Client: One target arginine, in a loop, touches both CDR1 and CDR3 of my nanobody. The target is a DUF433 domain-containing protein from Solibacteraceae, possibly just one domain of it.

Target: MSAEKRARLNEIVSADPQLMHGTPCFRGTRVPVHLLLDDLKSGATINEFLAGCPSVPRSFVEAYLELAQDLVAECVVS

Starting nanobody: QVQLQESGGGLVQAGGSLRLSCAASGTDLSTLFTGWYRQAPGKEREFVATITDSGSTNYADSVKGRFTISRDNAKNTVYLQMNSLKPEDTAVYYCAVWVNDGYYRRSGEEYWGQGTQVTVSS

In silico complex, binder last:
């Protein structure tokens, strides 16, 4: 993962041992990042997720999904 | 019913200080993750400072060293001390708390105050 992508990830996700036992959360929130994927897998839209988690900026959700795609592509190529 | 009320906003000169308060009813803040957030016109809401149930704090890079979050459990109130204020700190400031009783949300339910305006003049 490039230094640029790692820096962007750190801007949107945190893993603090003092918060939910280190569960990765959207930065500045108590919302685990996996909850986004759980909602999407259950048929919810991004808008429905954001309505339930108003602390999470839309830009963080979009950046998270873009980074996830980029990381998968990096693993396949290398 | 959980309610949050922010106070302490106002107009201040650059370099000045303000202390925001967030008083809670219907829940006990001593056991909850609580934070301050702000939204400037035309921008997304951003986190400013958070405090965990254990008292661990975290800050946005733009405010580190200038702002301090604290909690007074006897008053059921969270504070944001804002020093060395800059015009770019101008925003509506909100407090929020996460309550673990959400049946369908594993992160808990989020409760928000109505906000207090902070305006920093140059």
């Amino acid at each position: 993962m490039s230094a640029e992508k790692r820096a962007r990830l750190n801007e949107i996700v945190s893993a603090d041992p003092q918060l939910m036992h280190g569960t990765p959360c959207f930065r500045g929130t108590r919302v685990p990042v996996h909850l986004l994927l759980d909602d999407l897998k259950s048929g919810a839209t991004i808008n429905e997720f954001l309505a339930g988690c108003p602390s999470v900026p839309r830009s963080f959700v979009e950046a998270y999904l873009e980074l996830a795609q980029d990381l998968v592509a990096e693993c396949v190529v290398s | 019913q959980v309610q949050l009320q922010e106070s302490g906003g106002g107009l201040v000169q650059a370099g000045g200080s303000l202390r925001l308060s967030c008083a809670a009813s219907g829940t006990d803040l001593s056991t909850l993750f609580t934070g301050w957030y702000r939204q400037a016109p035309g921008k997304e809401r951003e986190f400013v400072a958070t405090i965990t149930d254990s008292g661990s704090t975290n800050y946005a890079d733009s405010v580190k060293g200038r702002f301090t979050i604290s909690r007074d459990n006897a008053k059921n109130t969270v504070y944001l001390q804002m020093n060395s204020l800059k015009p770019e700190d101008t925003a509506v400031y909100y407090c929020a708390v996460w309550v673990n009783d959400g049946y369908y949300r594993r992160s808990g339910e989020e409760y928000w105050g109505q906000g207090t305006q902070v305006t920093v003049s140059s």

Consultant: That is Arg30, numbering each chain sequentially rather than by an antibody scheme. The structures and binding effects I describe are all computed, not measured. Each candidate is made from, and compared with, the best design so far, called the reference.

Client: What does F33Y+T50S+R106D do to the nanobody?

Consultant: Its Phe33, in CDR1, rests against the target's Leu19, Thr29 and Arg30. Thr50 in CDR2 meets target Gly28, and Arg106 in CDR3 grazes target Leu35. The candidate ranks far worse, with no reliable pose. A new hydroxyl, a lost methyl or a reversed charge could each be responsible.

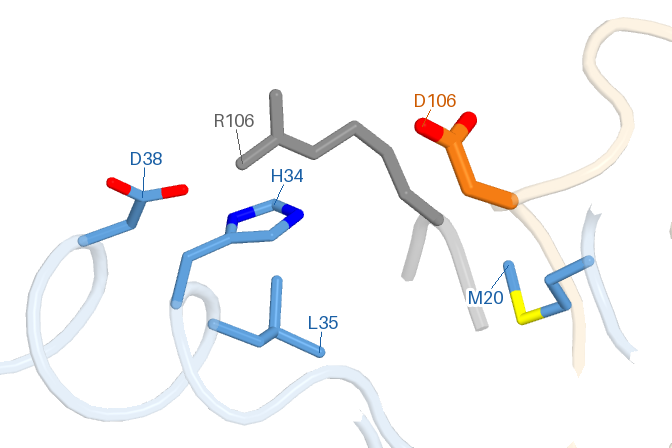
R106D near target Leu35 and Asp38, with the old side chain gray, the new one orange and target residues blue. Dashes in these pictures mark polar contacts in a single prediction; some don't hold up in repeat predictions, and the text doesn't count them.

Client: And F33Y+S107L+G108N?

Consultant: Besides Phe33, this alters CDR3's Ser107, which touches target Val31 and hydrogen-bonds through its backbone to Arg30, and Gly108, which skims Arg30. It is predicted to weaken binding greatly, and no convincing complex forms. Suspicion falls on the recurring tyrosine, but it has company both times.

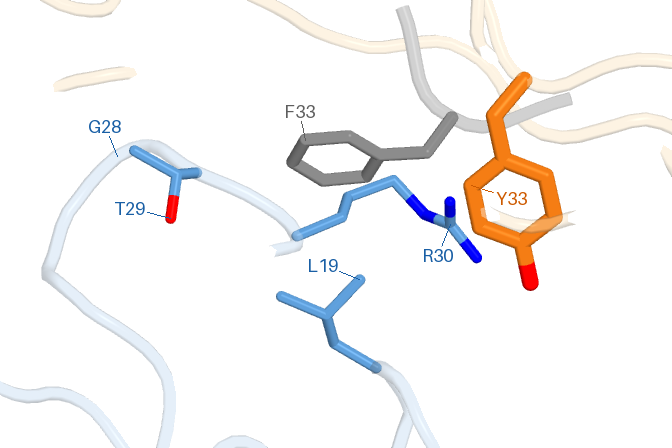
F33Y beside target Leu19, Gly28, Thr29 and Arg30.

Client: What about S54G+S107L?

Consultant: Ser54 in CDR2 hydrogen-bonds to the target's Gln18, while Ser107 lies against Val31. The pair is predicted to be very damaging. With no dependable pose, I cannot separate the lost hydroxyl at 54 from the added bulk at 107.

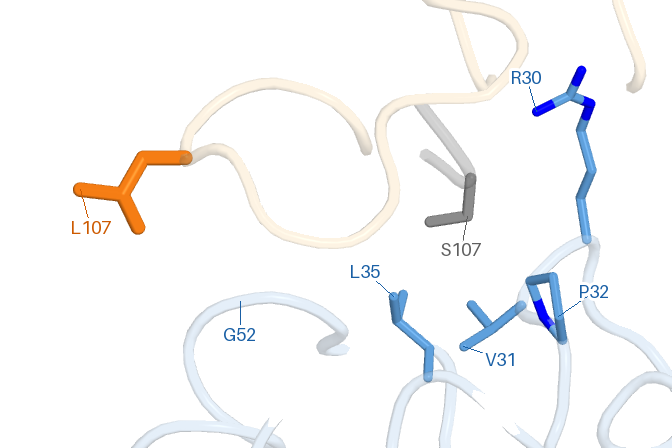
S107L near target Arg30, Val31, Pro32 and Leu35.

Client: Suppose we make W98V+Y104E+S107L, all in CDR3.

Consultant: Trp98 lies across the target's Thr29, Arg30 and Ser55, Tyr104 has no lasting contact, and Ser107 is as before. This ranks better and becomes the reference. Leu107 keeps the backbone bond and packs against target Met20 and Pro32. Val98 touches only Arg30, Glu104 stays free, and the nanobody's Tyr37 and Thr52 gain contacts with Ser55 and Leu19, respectively. Leucine suits that nonpolar patch, but its earlier showings suggest it depends on its partners, perhaps on room left by the tryptophan.

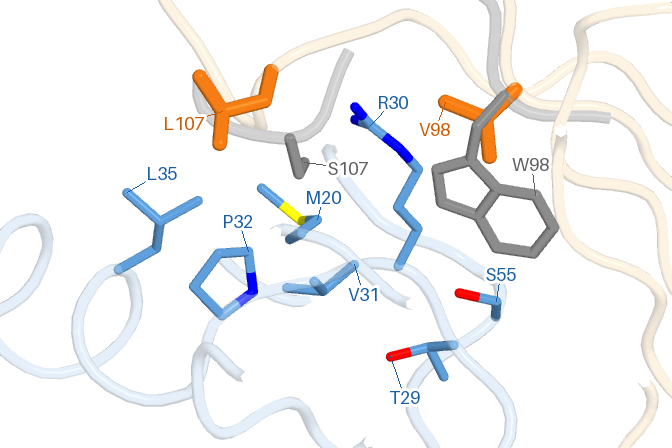
S107L and W98V with target Met20, Arg30, Pro32 and Ser55.

Client: How does E109I+E110V fare?

Consultant: In CDR3, Glu109 has no regular partner, whereas Glu110 lies along the target's Cys53, Pro54 and Ser55, hydrogen-bonding to the serine's backbone and side chain. Predicted binding weakens sharply, leaving no trustworthy pose. Valine's side chain cannot make those bonds, a plausible cause.

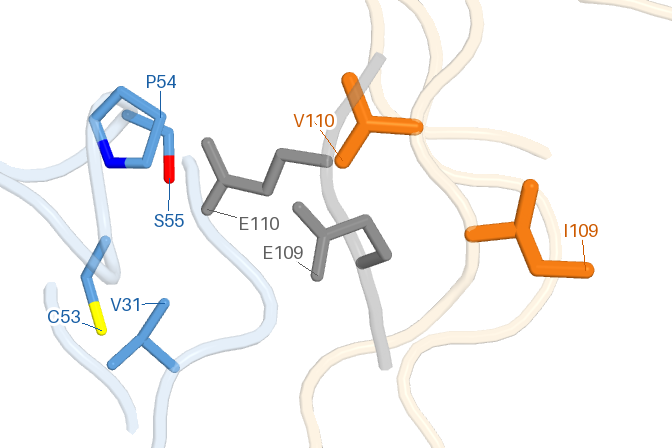
E110V and E109I by target Val31, Cys53, Pro54 and Ser55.

Client: What happens with T50I+T52V+R105G?

Consultant: The CDR2 threonines touch target Gly28 and Leu19, respectively, and CDR3's Arg105, salt-bridged to target Asp39 at the start, now only brushes it. The result ranks far worse and has no settled pose. Isoleucine may crowd Gly28, or glycine may loosen CDR3.

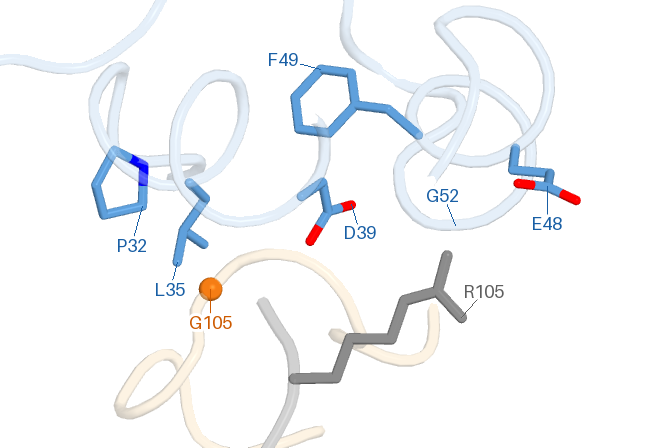
R105G near target Leu35, Asp39 and Glu48.

Client: And S54R+E110N?

Consultant: Both replace hydrogen-bonding residues: Ser54 at the target's Gln18, and Glu110 at its Ser55. Together they are predicted to be highly damaging, with no clear binding mode. Asparagine is polar but shorter and uncharged, so it may miss Ser55, though the bulky arginine could also be at fault.

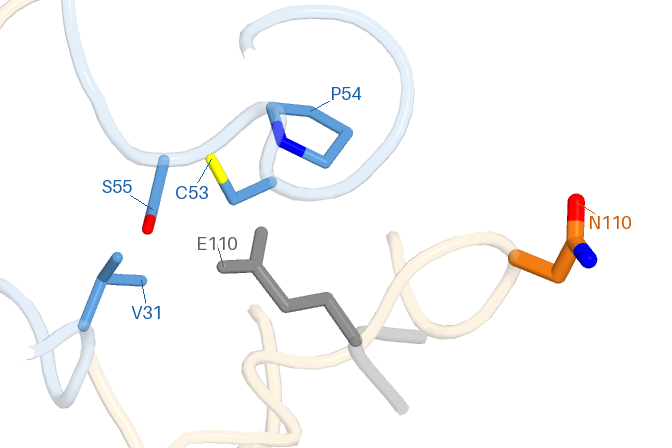
E110N beside target Cys53, Pro54 and Ser55.

Client: Where does D53N+N100Y+L107M land?

Consultant: Asp53 in CDR2 grazes target Gln18, Asn100 in CDR3 grazes Arg30, and Leu107 sits against Met20 and Pro32. It ranks far worse than the reference and cannot be placed reliably. Methionine is more flexible than leucine and tyrosine much larger than asparagine, but the old contacts single out no cause.

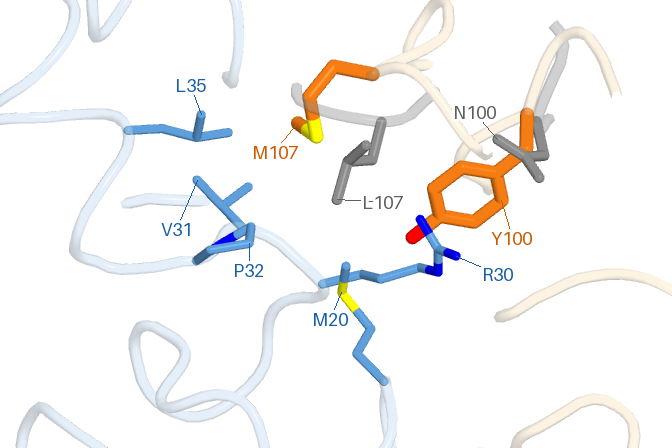
L107M and N100Y near target Met20, Arg30 and Pro32.

Client: What about F33W+V98A?

Consultant: Both residues touch target Arg30, and Phe33 also covers Leu19 and Thr29. A large weakening of binding is predicted, without a credible pose. Enlarging one while trimming the other may spoil the fit around the arginine.

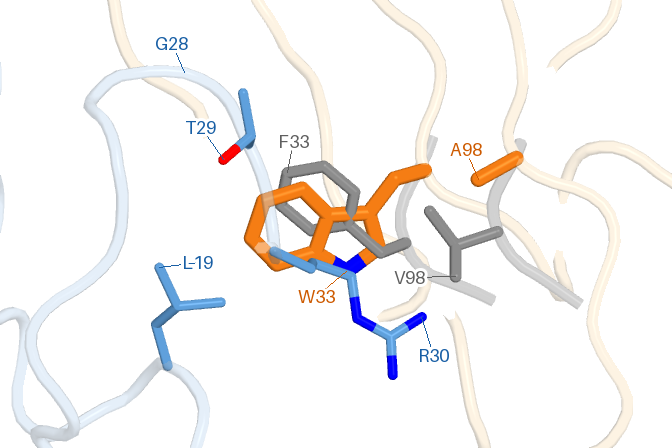
F33W and V98A around target Leu19, Thr29 and Arg30.

Client: And F33S+N100Q?

Consultant: This takes the ring off that same patch and lengthens Asn100 at the edge of Arg30. It too ranks far worse, with no firm pose. Serine probably offers too little nonpolar surface, although the glutamine may contribute.

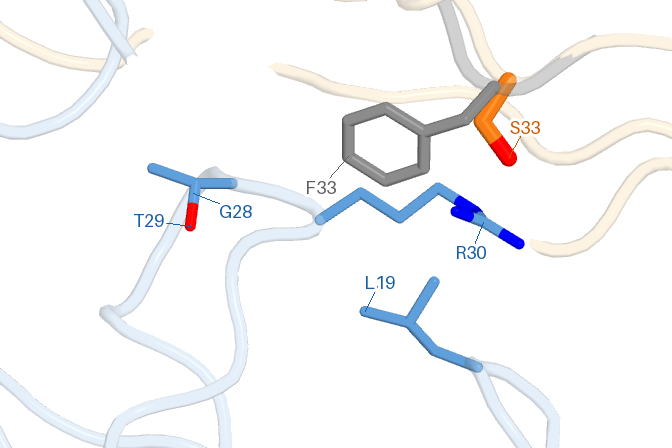
F33S facing target Leu19, Gly28, Thr29 and Arg30.

Client: How about L32V+E110V?

Consultant: Leu32 in CDR1 makes no persistent contact, and Glu110 holds the target's Ser55. The combination is predicted to be severely damaging and yields no reliable complex. Losing the glutamate's hydrogen bonds again seems the likelier explanation.

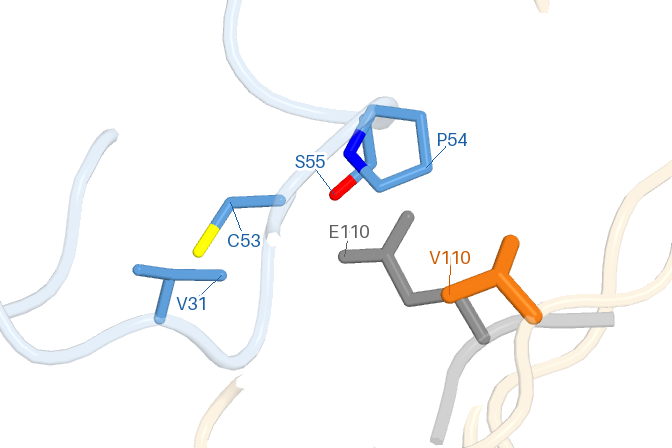
E110V near target Cys53, Pro54 and Ser55.

Client: And L32V+R105Y?

Consultant: Leu32 is off the interface, and Arg105 only just reaches target Asp39. This is predicted to strengthen binding, so both changes enter the reference. Val32 stays out of contact, while Tyr105 packs against target His21. The nanobody's Glu104 now hydrogen-bonds to His21 and, through its backbone, to Arg30, which Asn100 also packs against. Leu107 leaves Met20 and Pro32 and lies on Val31 and Leu35. I infer that the aromatic ring helps CDR3 resettle. Valine at 32 is evidently acceptable here, which points back at E110V in the previous candidate.

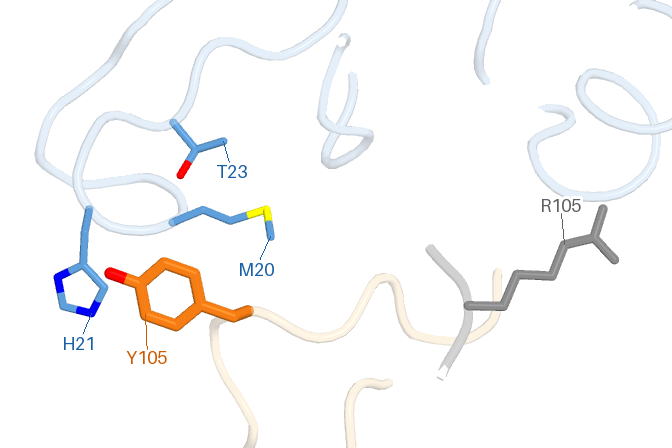
R105Y beside target Met20, His21 and Thr23.

Client: What does F33Y+L107F give?

Consultant: Phe33 still covers the target's Leu19, Thr29 and Arg30, while Leu107 meets Val31 and Leu35 and bonds to Arg30 through its backbone. The candidate ranks far worse, its pose unresolved. Either larger side chain might crowd the loop.

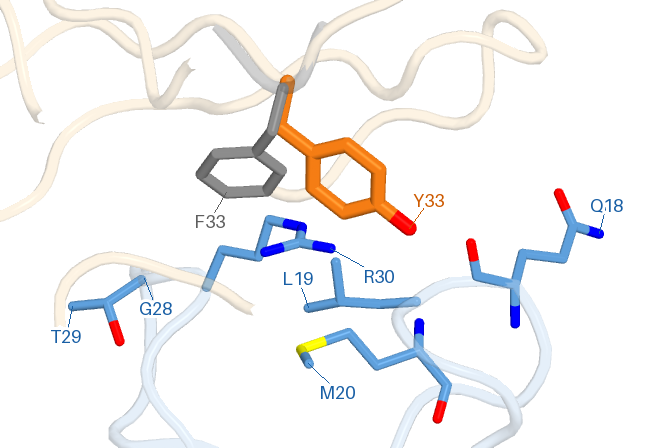
F33Y among target Leu19, Gly28, Thr29 and Arg30.

Client: What about S54G+N58D, both in CDR2?

Consultant: By now Ser54 only skims target Gln18, and Asn58 only skims target Arg27. The pair is predicted to be advantageous and becomes the reference. Asp58 forms a salt bridge with Arg27, while Gly54 remains marginal. The nanobody's Thr52 gains packing and a hydrogen bond with Gln18, and Phe33 reaches Gly28, though Tyr37 loses Ser55. Charge pairing is the likely benefit, but glycine may help the loop adjust. Its earlier pairing fared badly when Ser54 still bonded to Gln18, so context seems to matter.

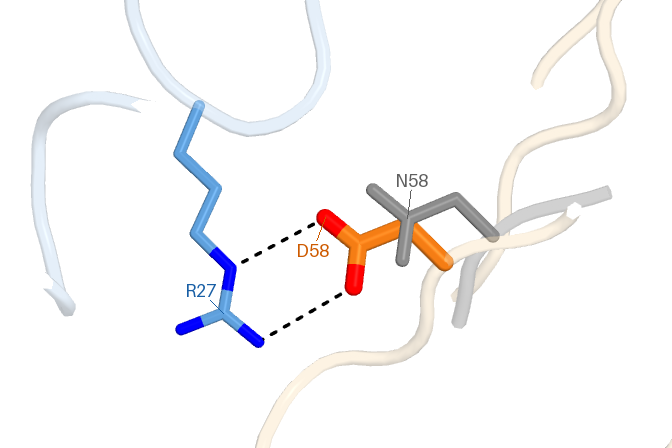
N58D beside target Arg27.

Client: And L107A+E110A?

Consultant: Leu107 covers the target's Val31 and Leu35, and Glu110 hydrogen-bonds to Ser55. Trimming both is predicted to weaken binding drastically, with no dependable pose. It presumably costs nonpolar packing and a polar anchor at once.

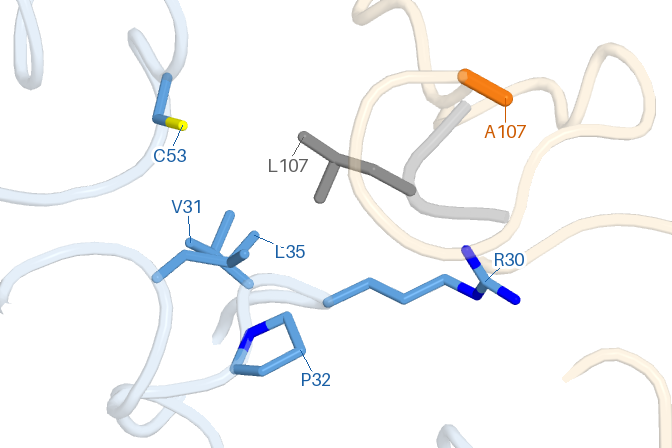
L107A near target Arg30, Val31 and Leu35.

Client: How does D28T+V98D+V99E compare?

Consultant: Asp28 in CDR1 and Val99 in CDR3 have no stable contacts, and Val98 touches target Arg30. This ranks worse. Thr28 and Glu99 stay free, and Asp98 packs against Arg30 without a salt bridge. The nanobody's Tyr37, Asn100 and Tyr105 gain contacts with Ser55, Arg30 and Pro32, respectively, but Thr52 and Gly55 lose their hold on Gln18. That loss, or the cost of burying an unpaired charge, may outweigh the gains.

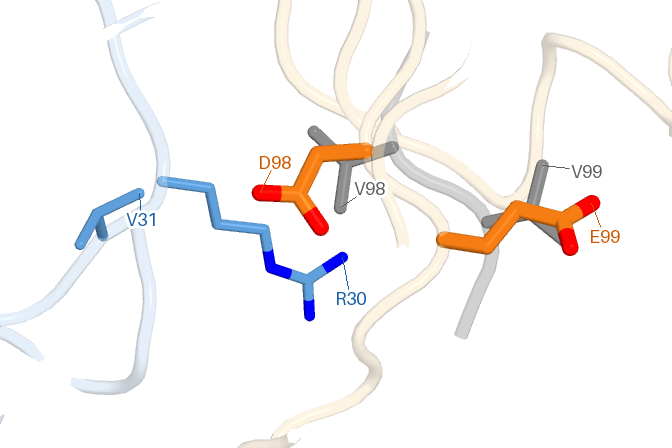
V98D and V99E near target Arg30 and Val31.

Client: Which design is best overall?

Consultant: The one carrying L32V+S54G+N58D+W98V+Y104E+R105Y+S107L. It ranks far better than the start and has a confidently predicted interface.

Final nanobody: QVQLQESGGGLVQAGGSLRLSCAASGTDLSTVFTGWYRQAPGKEREFVATITDGGSTDYADSVKGRFTISRDNAKNTVYLQMNSLKPEDTAVYYCAVVVNDGYEYRLGEEYWGQGTQVTVSS

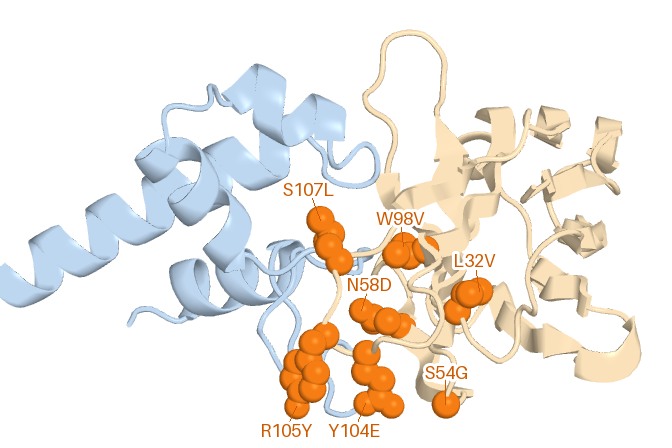
The final complex, with the target pale blue, the nanobody pale orange and side chains that differ from the start as orange spheres.

Client: So what does this target want from a binder?

Consultant: The predictions favor surrounding its Arg30 with Phe33, a compact nonpolar Val98 and backbone hydrogen bonds from nanobody positions 104, 106 and 107. They favor leucine at 107 for the target's Val31 and Leu35, Glu104 and aromatic Tyr105 for His21, an acid at 58 for Arg27, and Glu110 for Ser55. Thr52, Gly55 and Ser56 in CDR2 hold target Gln18. The framework residues Tyr37, Glu44, Arg45, Phe47 and Trp112, never varied, cover the target around Gly28 and from Pro54 to Ser59.

Above all, they argue against replacing Phe33 or Glu110, since every candidate that does so ranks far worse. More tentatively, they discourage exchanging Leu107, altering Thr50 or adding acids at 98 and 99. No change appears alone, so these preferences are inferred from combinations.